# Side-chain replacements in a minibinder against a Druskaviridae 7-cyano-7-deazaguanine reductase

Target, 7-cyano-7-deazaguanine reductase from Druskaviridae (possibly one domain of the protein): MGDNEVNFRFNPDYDPINSEVLQAVPNPRPDTERTDRHVAKEFSTNCPVDYGVDPDAEDDEVESEGVRDYGEIEIEYVPEDYIVELKSLKYYLMSFEDARISHEEVTAKVWQDLAEILYPDLDEDEAQKRLHVAFDVNPRGGISSQTWVGGIQ

Starting design, an 88-residue minibinder: NYYGMTEDEILQYNMKWFAKELDEFEKEIEENGEEYGISKEDIEEFKKLKKEFIESGATDEEIYDKLWDIYYKALVIILNYLRREANQ

Predicted complex (target, then binder):
């Protein structure tokens, strides 16, 4: 029997996204107005789009690994009391690799998870002013796409 | 002119912060690691890397990377254990 982690990758009860790994640490320069920007250049997910699937097939008759979305996650935010811990961010984003999630859902999920750790004392409207997350999806079928949540300038 | 922290400054700060958490995590996996499914080999490797990292003054990025690999592997095992418990 292999590693428990390996055995659960294709188990339907397995949730590969590890939001709990994502960590914030105290902002070491809380009196400095700044914007931090992080780019994950090799981001991917297992998008749930099923190519070649008969639209009349029963759900239990369709098995598909999906189609991988590849691209970059861009994170830009104005720190308040907290900044994101960079290793945790790396592993958090890597945990999406086997997730069955669309790029729009990815972007919203990443935004929400970051907002919760970076701005625990602010409401969503205030976090929206401070945190921007974008997923720049590489071309698939000749079309490039970008999805974002939040607005910094 | 640059008013924010560089990525290297953030990394150095993260390493110092991570060093503060290591004793508590070691205790957790020593006490409960088997129940979670964490191998004894991984627990011993974590302890070895932790010692090396602290002895370097929490500034050795290569040891930090390796330590995070083991730490993350253990966290995933713990999270999956907890998810199975919550889904019963």
């Amino acid at each position: 029997m292999g590693d428990n982690e390996v055995n659960f990758r294709f188990n339907p009860d397995y949730d590969p996204i590890n939001s709990e790994v994502l960590q914030a640490v105290p902002n070491p320069r809380p009196d400095t107005e700044r914007t931090d920007r992080h780019v994950a250049k090799e981001f991917s997910t297992n998008c749930p789009v099923d190519y070649g699937v008969d639209p009349d097939a029963e759900d239990d008759e369709v098995e598909s690994e999906g189609v991988r979305d590849y691209g970059e996650i861009e994170i830009e935010y104005v720190p308040e009391d907290y900044i994101v811990e960079l290793k945790s961010l790396k592993y958090y984003l890597m945990s999406f690799e086997d997730a069955r999630i669309s790029h729009e859902e990815v972007t919203a999920k990443v935004w929400q998870d970051l907002a919760e750790i970076l701005y625990p004392d602010l409401d969503e409207d205030e976090a929206q002013k401070r945190l921007h997350v974008a997923f720049d999806v590489n071309p698939r079928g000749g079309i490039s796409s970008q999805t974002w949540v939040g607005g910094i300038q | 002119n640059y008013y924010g922290m560089t990525e290297d400054e953030i990394l150095q700060y993260n390493m110092k912060w991570f060093a503060k958490e290591l004793d508590e995590f070691e205790k957790e996996i020593e006490e409960n690691g088997e129940e979670y499914g964490i191998s004894k080999e991984d627990i011993e490797e974590f302890k070895k890397l932790k010692k090396e990292f602290i002895e370097s003054g929490a500034t050795d990025e290569e040891i930090y990377d390796k330590l995070w690999d083991i730490y993350y592997k253990a966290l995933v095992i713990i999270l999956n254990y907890l998810r199975r418990e919550a889904n019963q």

The site on the target combines helical residues, including Glu20, Val21, Leu86, Lys87, Ser88 and Tyr91, with strand residues Val25, Pro26, Ile83 and Val84. Loops add Asp15, Ile17, Asn18, Gln23, Pro28, Arg29 and Glu85. The starting binder meets this surface through helix 1, the loop before it, and helix 3. All structures and outcomes described here come from computation, and none has been measured. Each round modifies the best design so far, called the parent.

## Round 1: Y64D+N80T

Engineered into the parent, Y64D+N80T is predicted to loosen binding greatly. Tyr64, in binder helix 3, hydrogen-bonds to target Glu85 and lies against Lys87, whereas binder Asn80 has no consistent partner. The variant cannot be placed reliably on the target, so its contacts are unknown. Aspartate would remove the ring and bring a negative charge near Glu85, a plausible cause, although the two replacements are not separated.

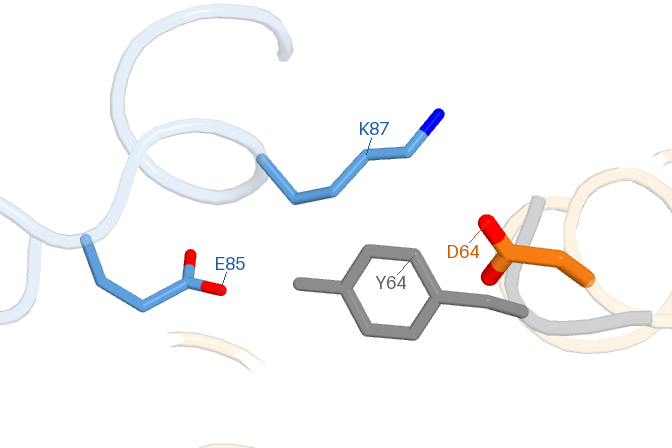
Y64D overlaid on the parent's pose near target Glu85 and Lys87, with the old side chain gray, the new one orange and target residues blue. Each close-up shows one of several predicted models, with close polar atoms joined by dashes; the text goes by what most predictions agree on, which may be fewer bonds.

## Round 2: D65R+L79I

Carrying D65R+L79I, the design is expected to be a far weaker binder than the parent. In binder helix 3, Asp65 forms a salt bridge with target Lys87, and Leu79 rests against target Asn18 and Glu20. No dependable binding mode emerges for the variant. Arginine would turn an attraction to Lys87 into a repulsion, which seems more disruptive than exchanging leucine for its isomer, but this round alone cannot assign the loss.

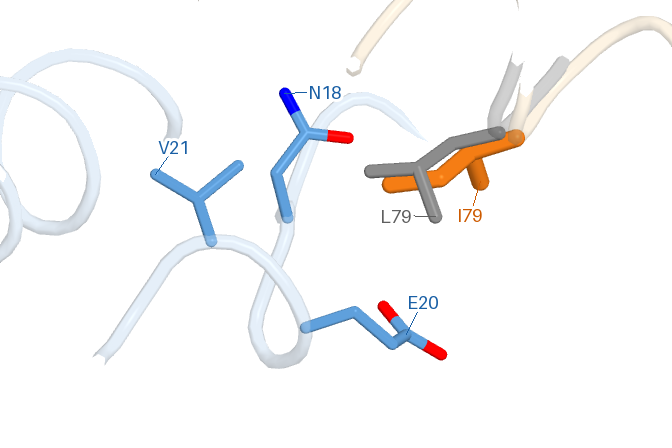
L79I overlaid on the parent's pose, with target Asn18, Glu20 and Val21.

## Round 3: G4S

In terms of predicted binding, G4S is neither a gain nor a loss. Gly4, in the binder's N-terminal loop, only grazes target Arg34, and Ser4 makes similarly faint contact with Thr35. Binder Tyr3 also comes to rest on target Thr32, without evident benefit. This edge of the interface appears to accept a small polar side chain, and the parent is retained.

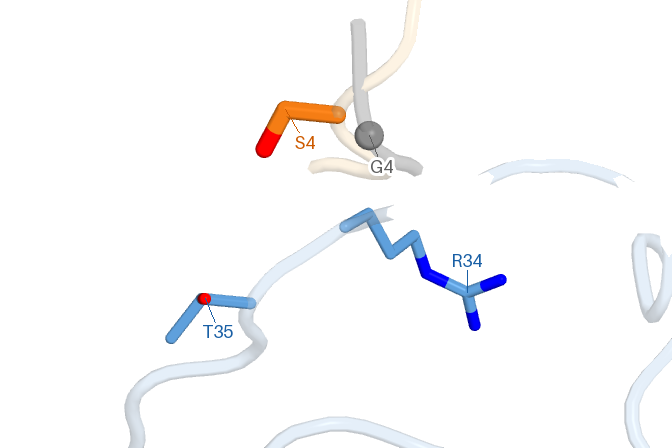
G4S with target Arg34 and Thr35.

## Round 4: Y72W

The computed result for Y72W is a probable loss in affinity. Tyr72, in binder helix 3, packs against target Val21 and Tyr91 while hydrogen-bonding to Asn18. Tryptophan keeps the packing but loses the hydrogen bond, and binder Leu79 also loses contact with Asn18. The position thus seems to need more than an aromatic surface: the tyrosine hydroxyl offers a polar attachment that the bulkier indole does not reproduce.

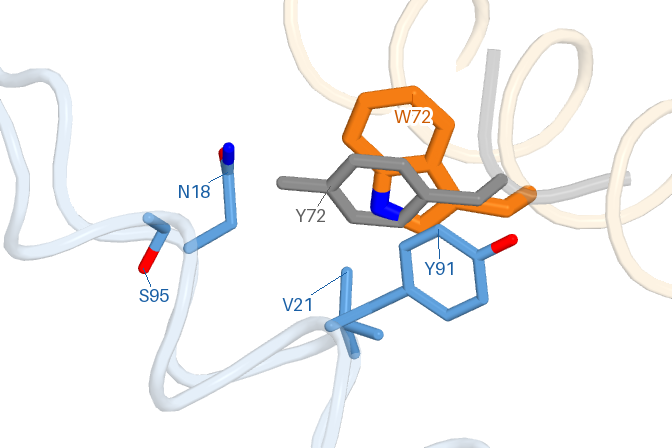
Y72W with target Asn18, Val21, Tyr91 and Ser95.

## Round 5: N14Q

Introduced into the parent, N14Q tightens predicted binding. Asn14, in binder helix 1, touches target Glu85 and hydrogen-bonds to the backbone of Leu86. Gln14 keeps both interactions, adds a hydrogen bond to the Val84 backbone and packs against Leu86. The extra methylene probably lets the amide, which is both donor and acceptor, engage this stretch of main chain more fully.

The gain comes despite losses elsewhere: binder Met5 leaves target Arg34, binder Ile10 leaves target Leu86, and the salt bridge from binder Glu9 to target Arg29 disappears. The N14Q variant becomes the parent.

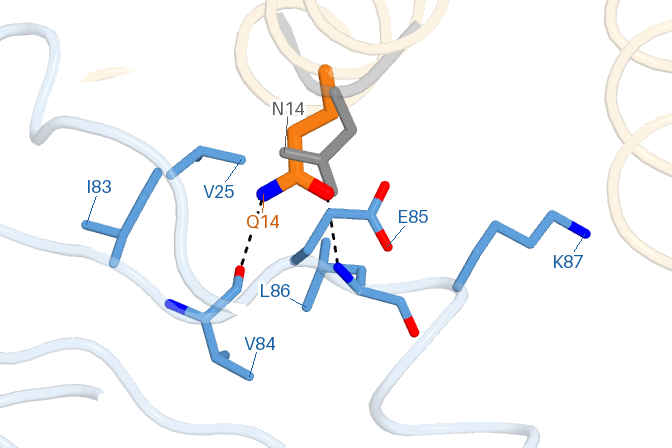
N14Q with target Val25 and the segment from Ile83 to Lys87.

## Round 6: Q14R+L75F

With Q14R+L75F, the design probably binds far more weakly than the parent, according to the prediction. Binder Gln14 supplies the hydrogen bonds to the target's Val84 and Leu86 backbone, while Leu75 in helix 3 merely brushes target Val21 and Gln23. The variant's position on the target is too uncertain to interpret. Arginine is longer than glutamine and its side chain cannot accept hydrogen bonds, and phenylalanine may crowd the interface. Either could be responsible.

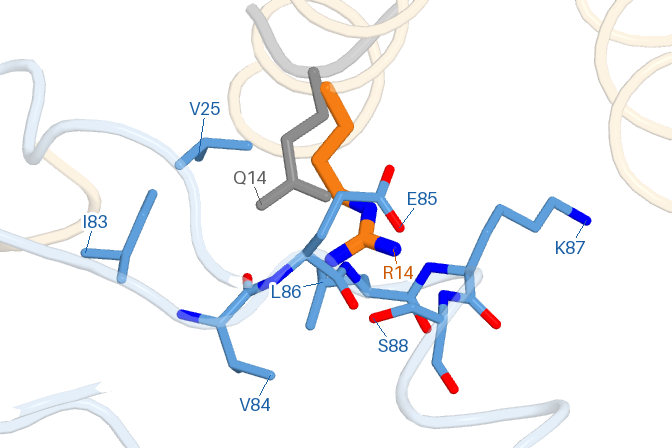
Q14R overlaid on the parent's pose, with target Val25 and the segment from Ile83 to Ser88.

## Round 7: E34K+L79I

For modelled binding, E34K+L79I is an improvement over the parent. Position 34, in binder helix 1, has no persistent target contact as either glutamate or lysine. In helix 3, Ile79 keeps the packing of Leu79 against target Glu20 but gives up Asn18. These contacts do not explain the gain, and neither replacement can be credited alone. Both are carried forward with N14Q. That Ile79 is accommodated here also points to D65R as the likelier cause of the loss in round 2.

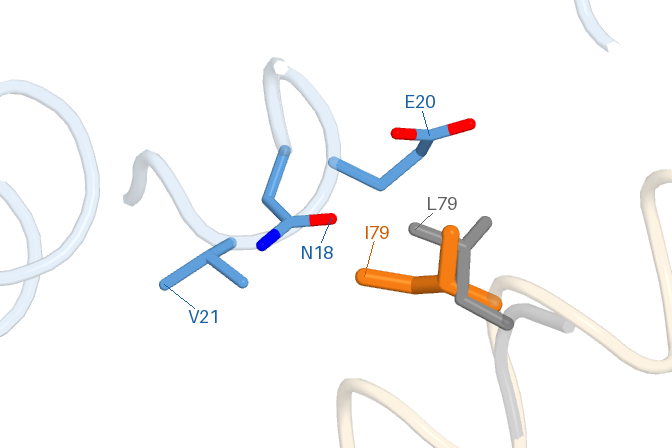
L79I with target Asn18, Glu20 and Val21.

## Round 8: W17Q

The prediction for W17Q is that it probably makes no real difference to affinity. Trp17, in binder helix 1, lies across target Val25 and Pro26, whereas glutamine contacts only Val25. A large ring suits such a nonpolar patch in principle, yet its removal has little effect, suggesting that the Pro26 contact from this position contributes little. The parent keeps Trp17.

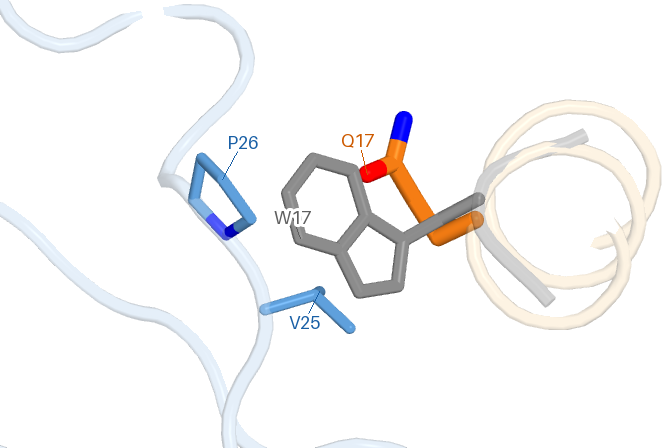
W17Q with target Val25 and Pro26.

## Round 9: W17Q+L82N

Built into the parent, W17Q+L82N is expected to preserve binding. Binder Gln17 again holds target Val25 and releases Pro26. Position 82, in binder helix 3, makes no lasting contact with the target as leucine or asparagine. Since W17Q alone is neutral, the polar replacement at 82 appears to be tolerated too. Neither is adopted.

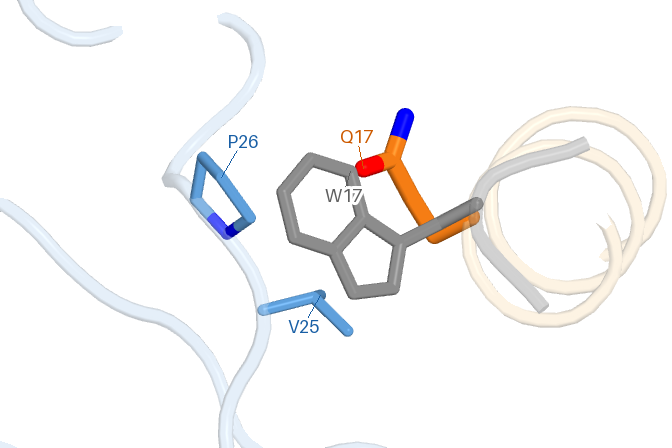
W17Q, from the W17Q+L82N variant, with target Val25 and Pro26.

## Round 10: Y64V+L75W

Bearing Y64V+L75W, the design is predicted to be a much weaker binder than the parent. Valine at binder position 64 cannot make the tyrosine's hydrogen bond to target Glu85 and scarcely reaches Lys87. Trp75, for all its size, only skims target Glu20 and Val21. The binder shifts on the target, and its Gln14 no longer packs against Leu86. Loss of the tyrosine, added bulk at 75, or both may unsettle the arrangement.

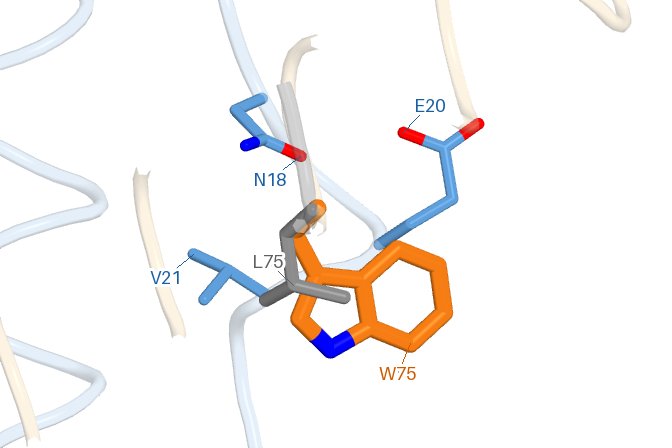
L75W with target Asn18, Glu20 and Val21, the parent overlaid on the variant's pose.

## Round 11: R83Y

In binding terms, R83Y is a predicted step backward from the parent. Arg83, in binder helix 3, hydrogen-bonds to the backbone of target Asp15 and Ile17 and, in this parent, forms a salt bridge with Glu20. Tyrosine loses these interactions and instead lies against the target's Tyr14. A positively charged guanidinium is well matched to backbone carbonyls and a nearby carboxylate, and aromatic packing apparently does not compensate.

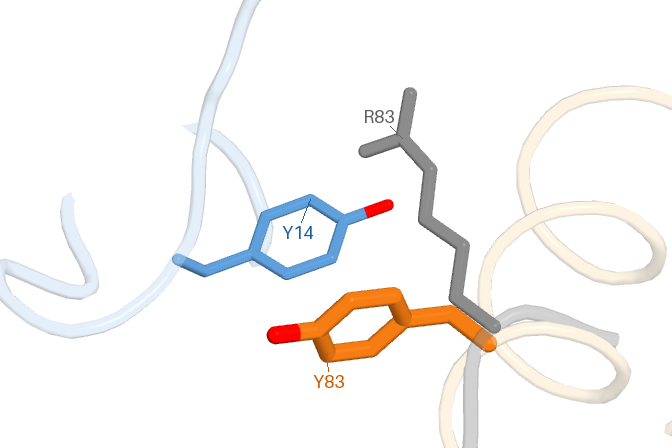
R83Y with target Tyr14, the parent overlaid on the variant's pose.

## Round 12: N80Q

For N80Q, the computed affinity shows no real change. Asn80, in binder helix 3, has no stable target partner, and the longer glutamine just reaches target Asp15 and Asn18. The same extension forms a new backbone hydrogen bond at binder position 14, but here it yields only glancing contact, which may be why it brings no benefit. Asn80 is retained.

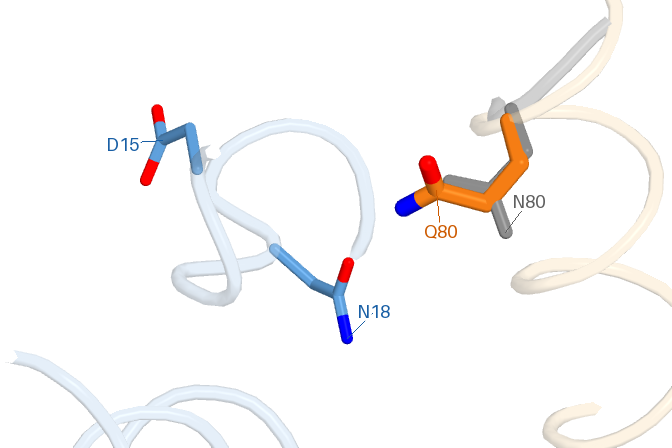
N80Q with target Asp15 and Asn18.

## Round 13: D8E+W17Q

Placed in the parent, D8E+W17Q leaves modelled binding about the same. Position 8, in binder helix 1, keeps its negative charge and engages the target in neither form. Binder Gln17 once more contacts target Val25 without Pro26. The result agrees with the other W17Q variants, and the parent is unchanged.

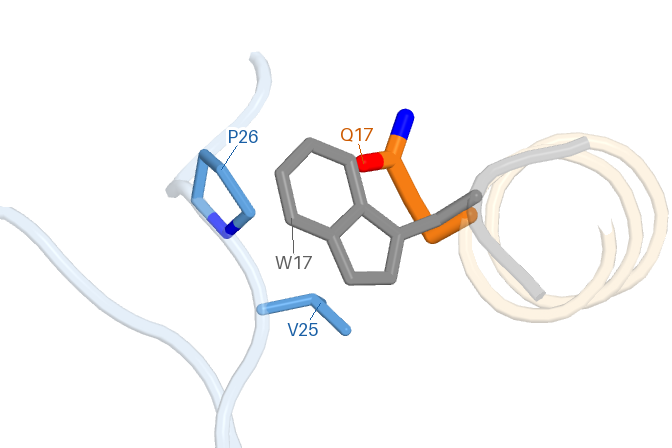
W17Q, from the D8E+W17Q variant, with target Val25 and Pro26.

## Round 14: Y71L+Y72I

Carrying Y71L+Y72I, the design is expected to bind far more weakly than the parent. In binder helix 3, Tyr71 hydrogen-bonds to target Gln23, whereas Leu71 has no sustained contact. Ile72 still packs against target Val21 and Tyr91 but, like Trp72, lacks the bond to Asn18. Hydrophobic contact alone seems insufficient beside these target amides. The loss exceeds that of Y72W, although the share due to position 71 is not isolated.

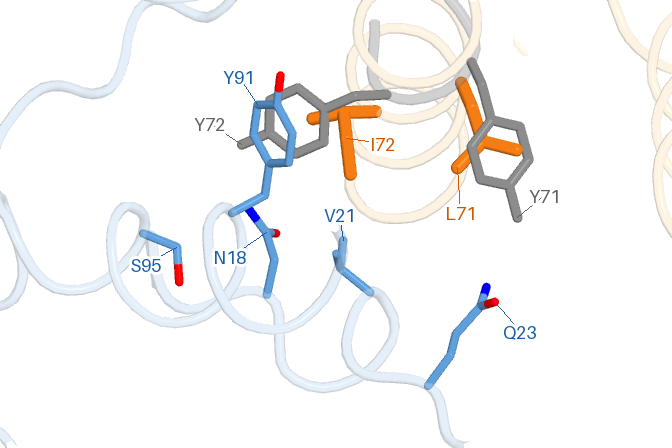
Y71L+Y72I with target Asn18, Val21, Gln23, Tyr91 and Ser95.

## Round 15: K16E

As far as predicted binding goes, K16E is neither better nor worse than the parent. Neither lysine nor glutamate at this position in binder helix 1 makes regular contact with the target. The charge reversal is presumably tolerated because there is no partner to attract or repel, unlike at binder Asp65. Lys16 is retained.

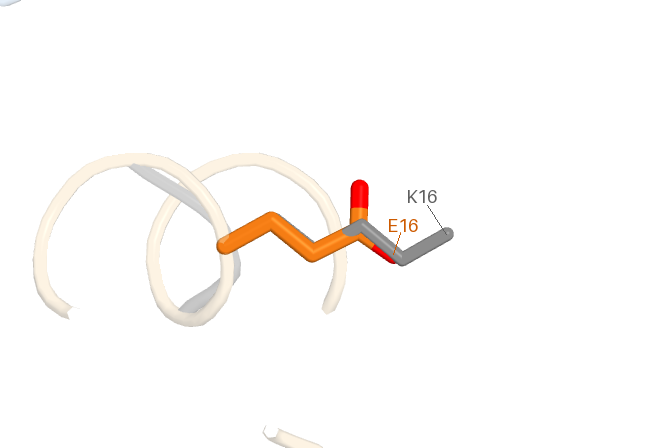
K16E, with no target residue near enough to be drawn.

## Round 16: M5V+Y64K

The prediction for M5V+Y64K is a large loss in affinity. Met5, in the binder's N-terminal loop, rests on target Pro28 and Arg29, and binder Tyr64 engages target Glu85 and Lys87. No credible placement is obtained for the variant. Valine may be too short to stand in for methionine, while lysine, though it could pair with Glu85, would bring like charge near Lys87. Every variant lacking Tyr64 fares much worse, consistent with a need for its ring and hydroxyl, but each also carries another replacement.

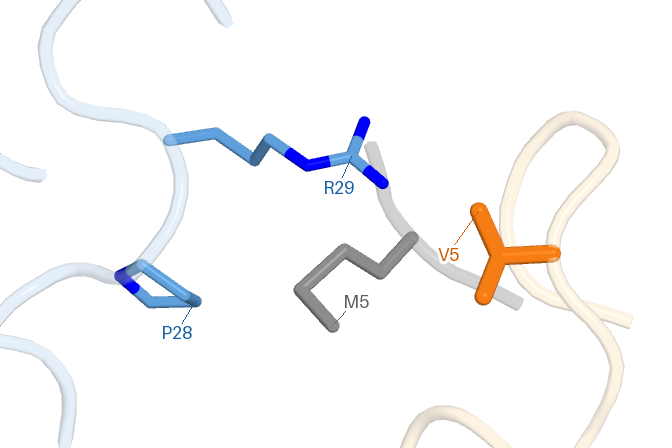
M5V overlaid on the parent's pose, with target Pro28 and Arg29.

## Final design

The best design carries N14Q+E34K+L79I. It is predicted to bind far better than the starting design, and its interface is modelled with confidence.

Final sequence: NYYGMTEDEILQYQMKWFAKELDEFEKEIEENGKEYGISKEDIEEFKKLKKEFIESGATDEEIYDKLWDIYYKALVIIINYLRREANQ

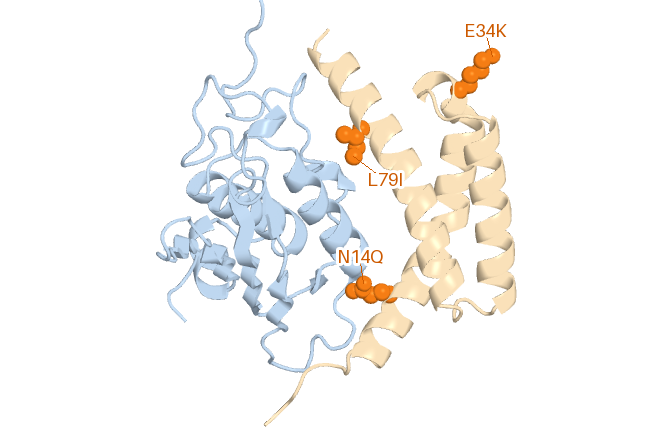
The final complex, with the target pale blue, the binder pale orange and side chains that differ from the start shown as orange spheres.

## What the predictions favor against this target

The predictions favor a binder that pairs packing with well-placed polar groups. Single replacements give the clearest evidence: glutamine at binder position 14 for the target's Val84 and Leu86 backbone, tyrosine at 72 for Asn18, Val21 and Tyr91, and arginine at 83 for Glu20 and the Asp15 and Ile17 backbone. Paired replacements less directly support binder Tyr64 against target Glu85 and Lys87, an acidic residue at 65 facing Lys87, and Tyr71 against Gln23.

Binder Trp68 covers target Glu85, Lys87, Ser88 and Tyr91, binder Asp69 hydrogen-bonds to Tyr91, and binder Tyr13 engages target Pro26 and Pro28, but none of these is varied. Binder Met5 and Ile79 add nonpolar packing, and Lys34 accompanies Ile79 in an unexplained gain. Binder positions 4, 8, 16, 17, 80 and 82 accept the replacements tried with no predicted benefit.

The predictions argue against removing the interface tyrosines' hydroxyls or exchanging Arg83 for an aromatic residue. On evidence from paired replacements only, they also discourage positive charge facing target Lys87, arginine at binder position 14 and large rings at 75.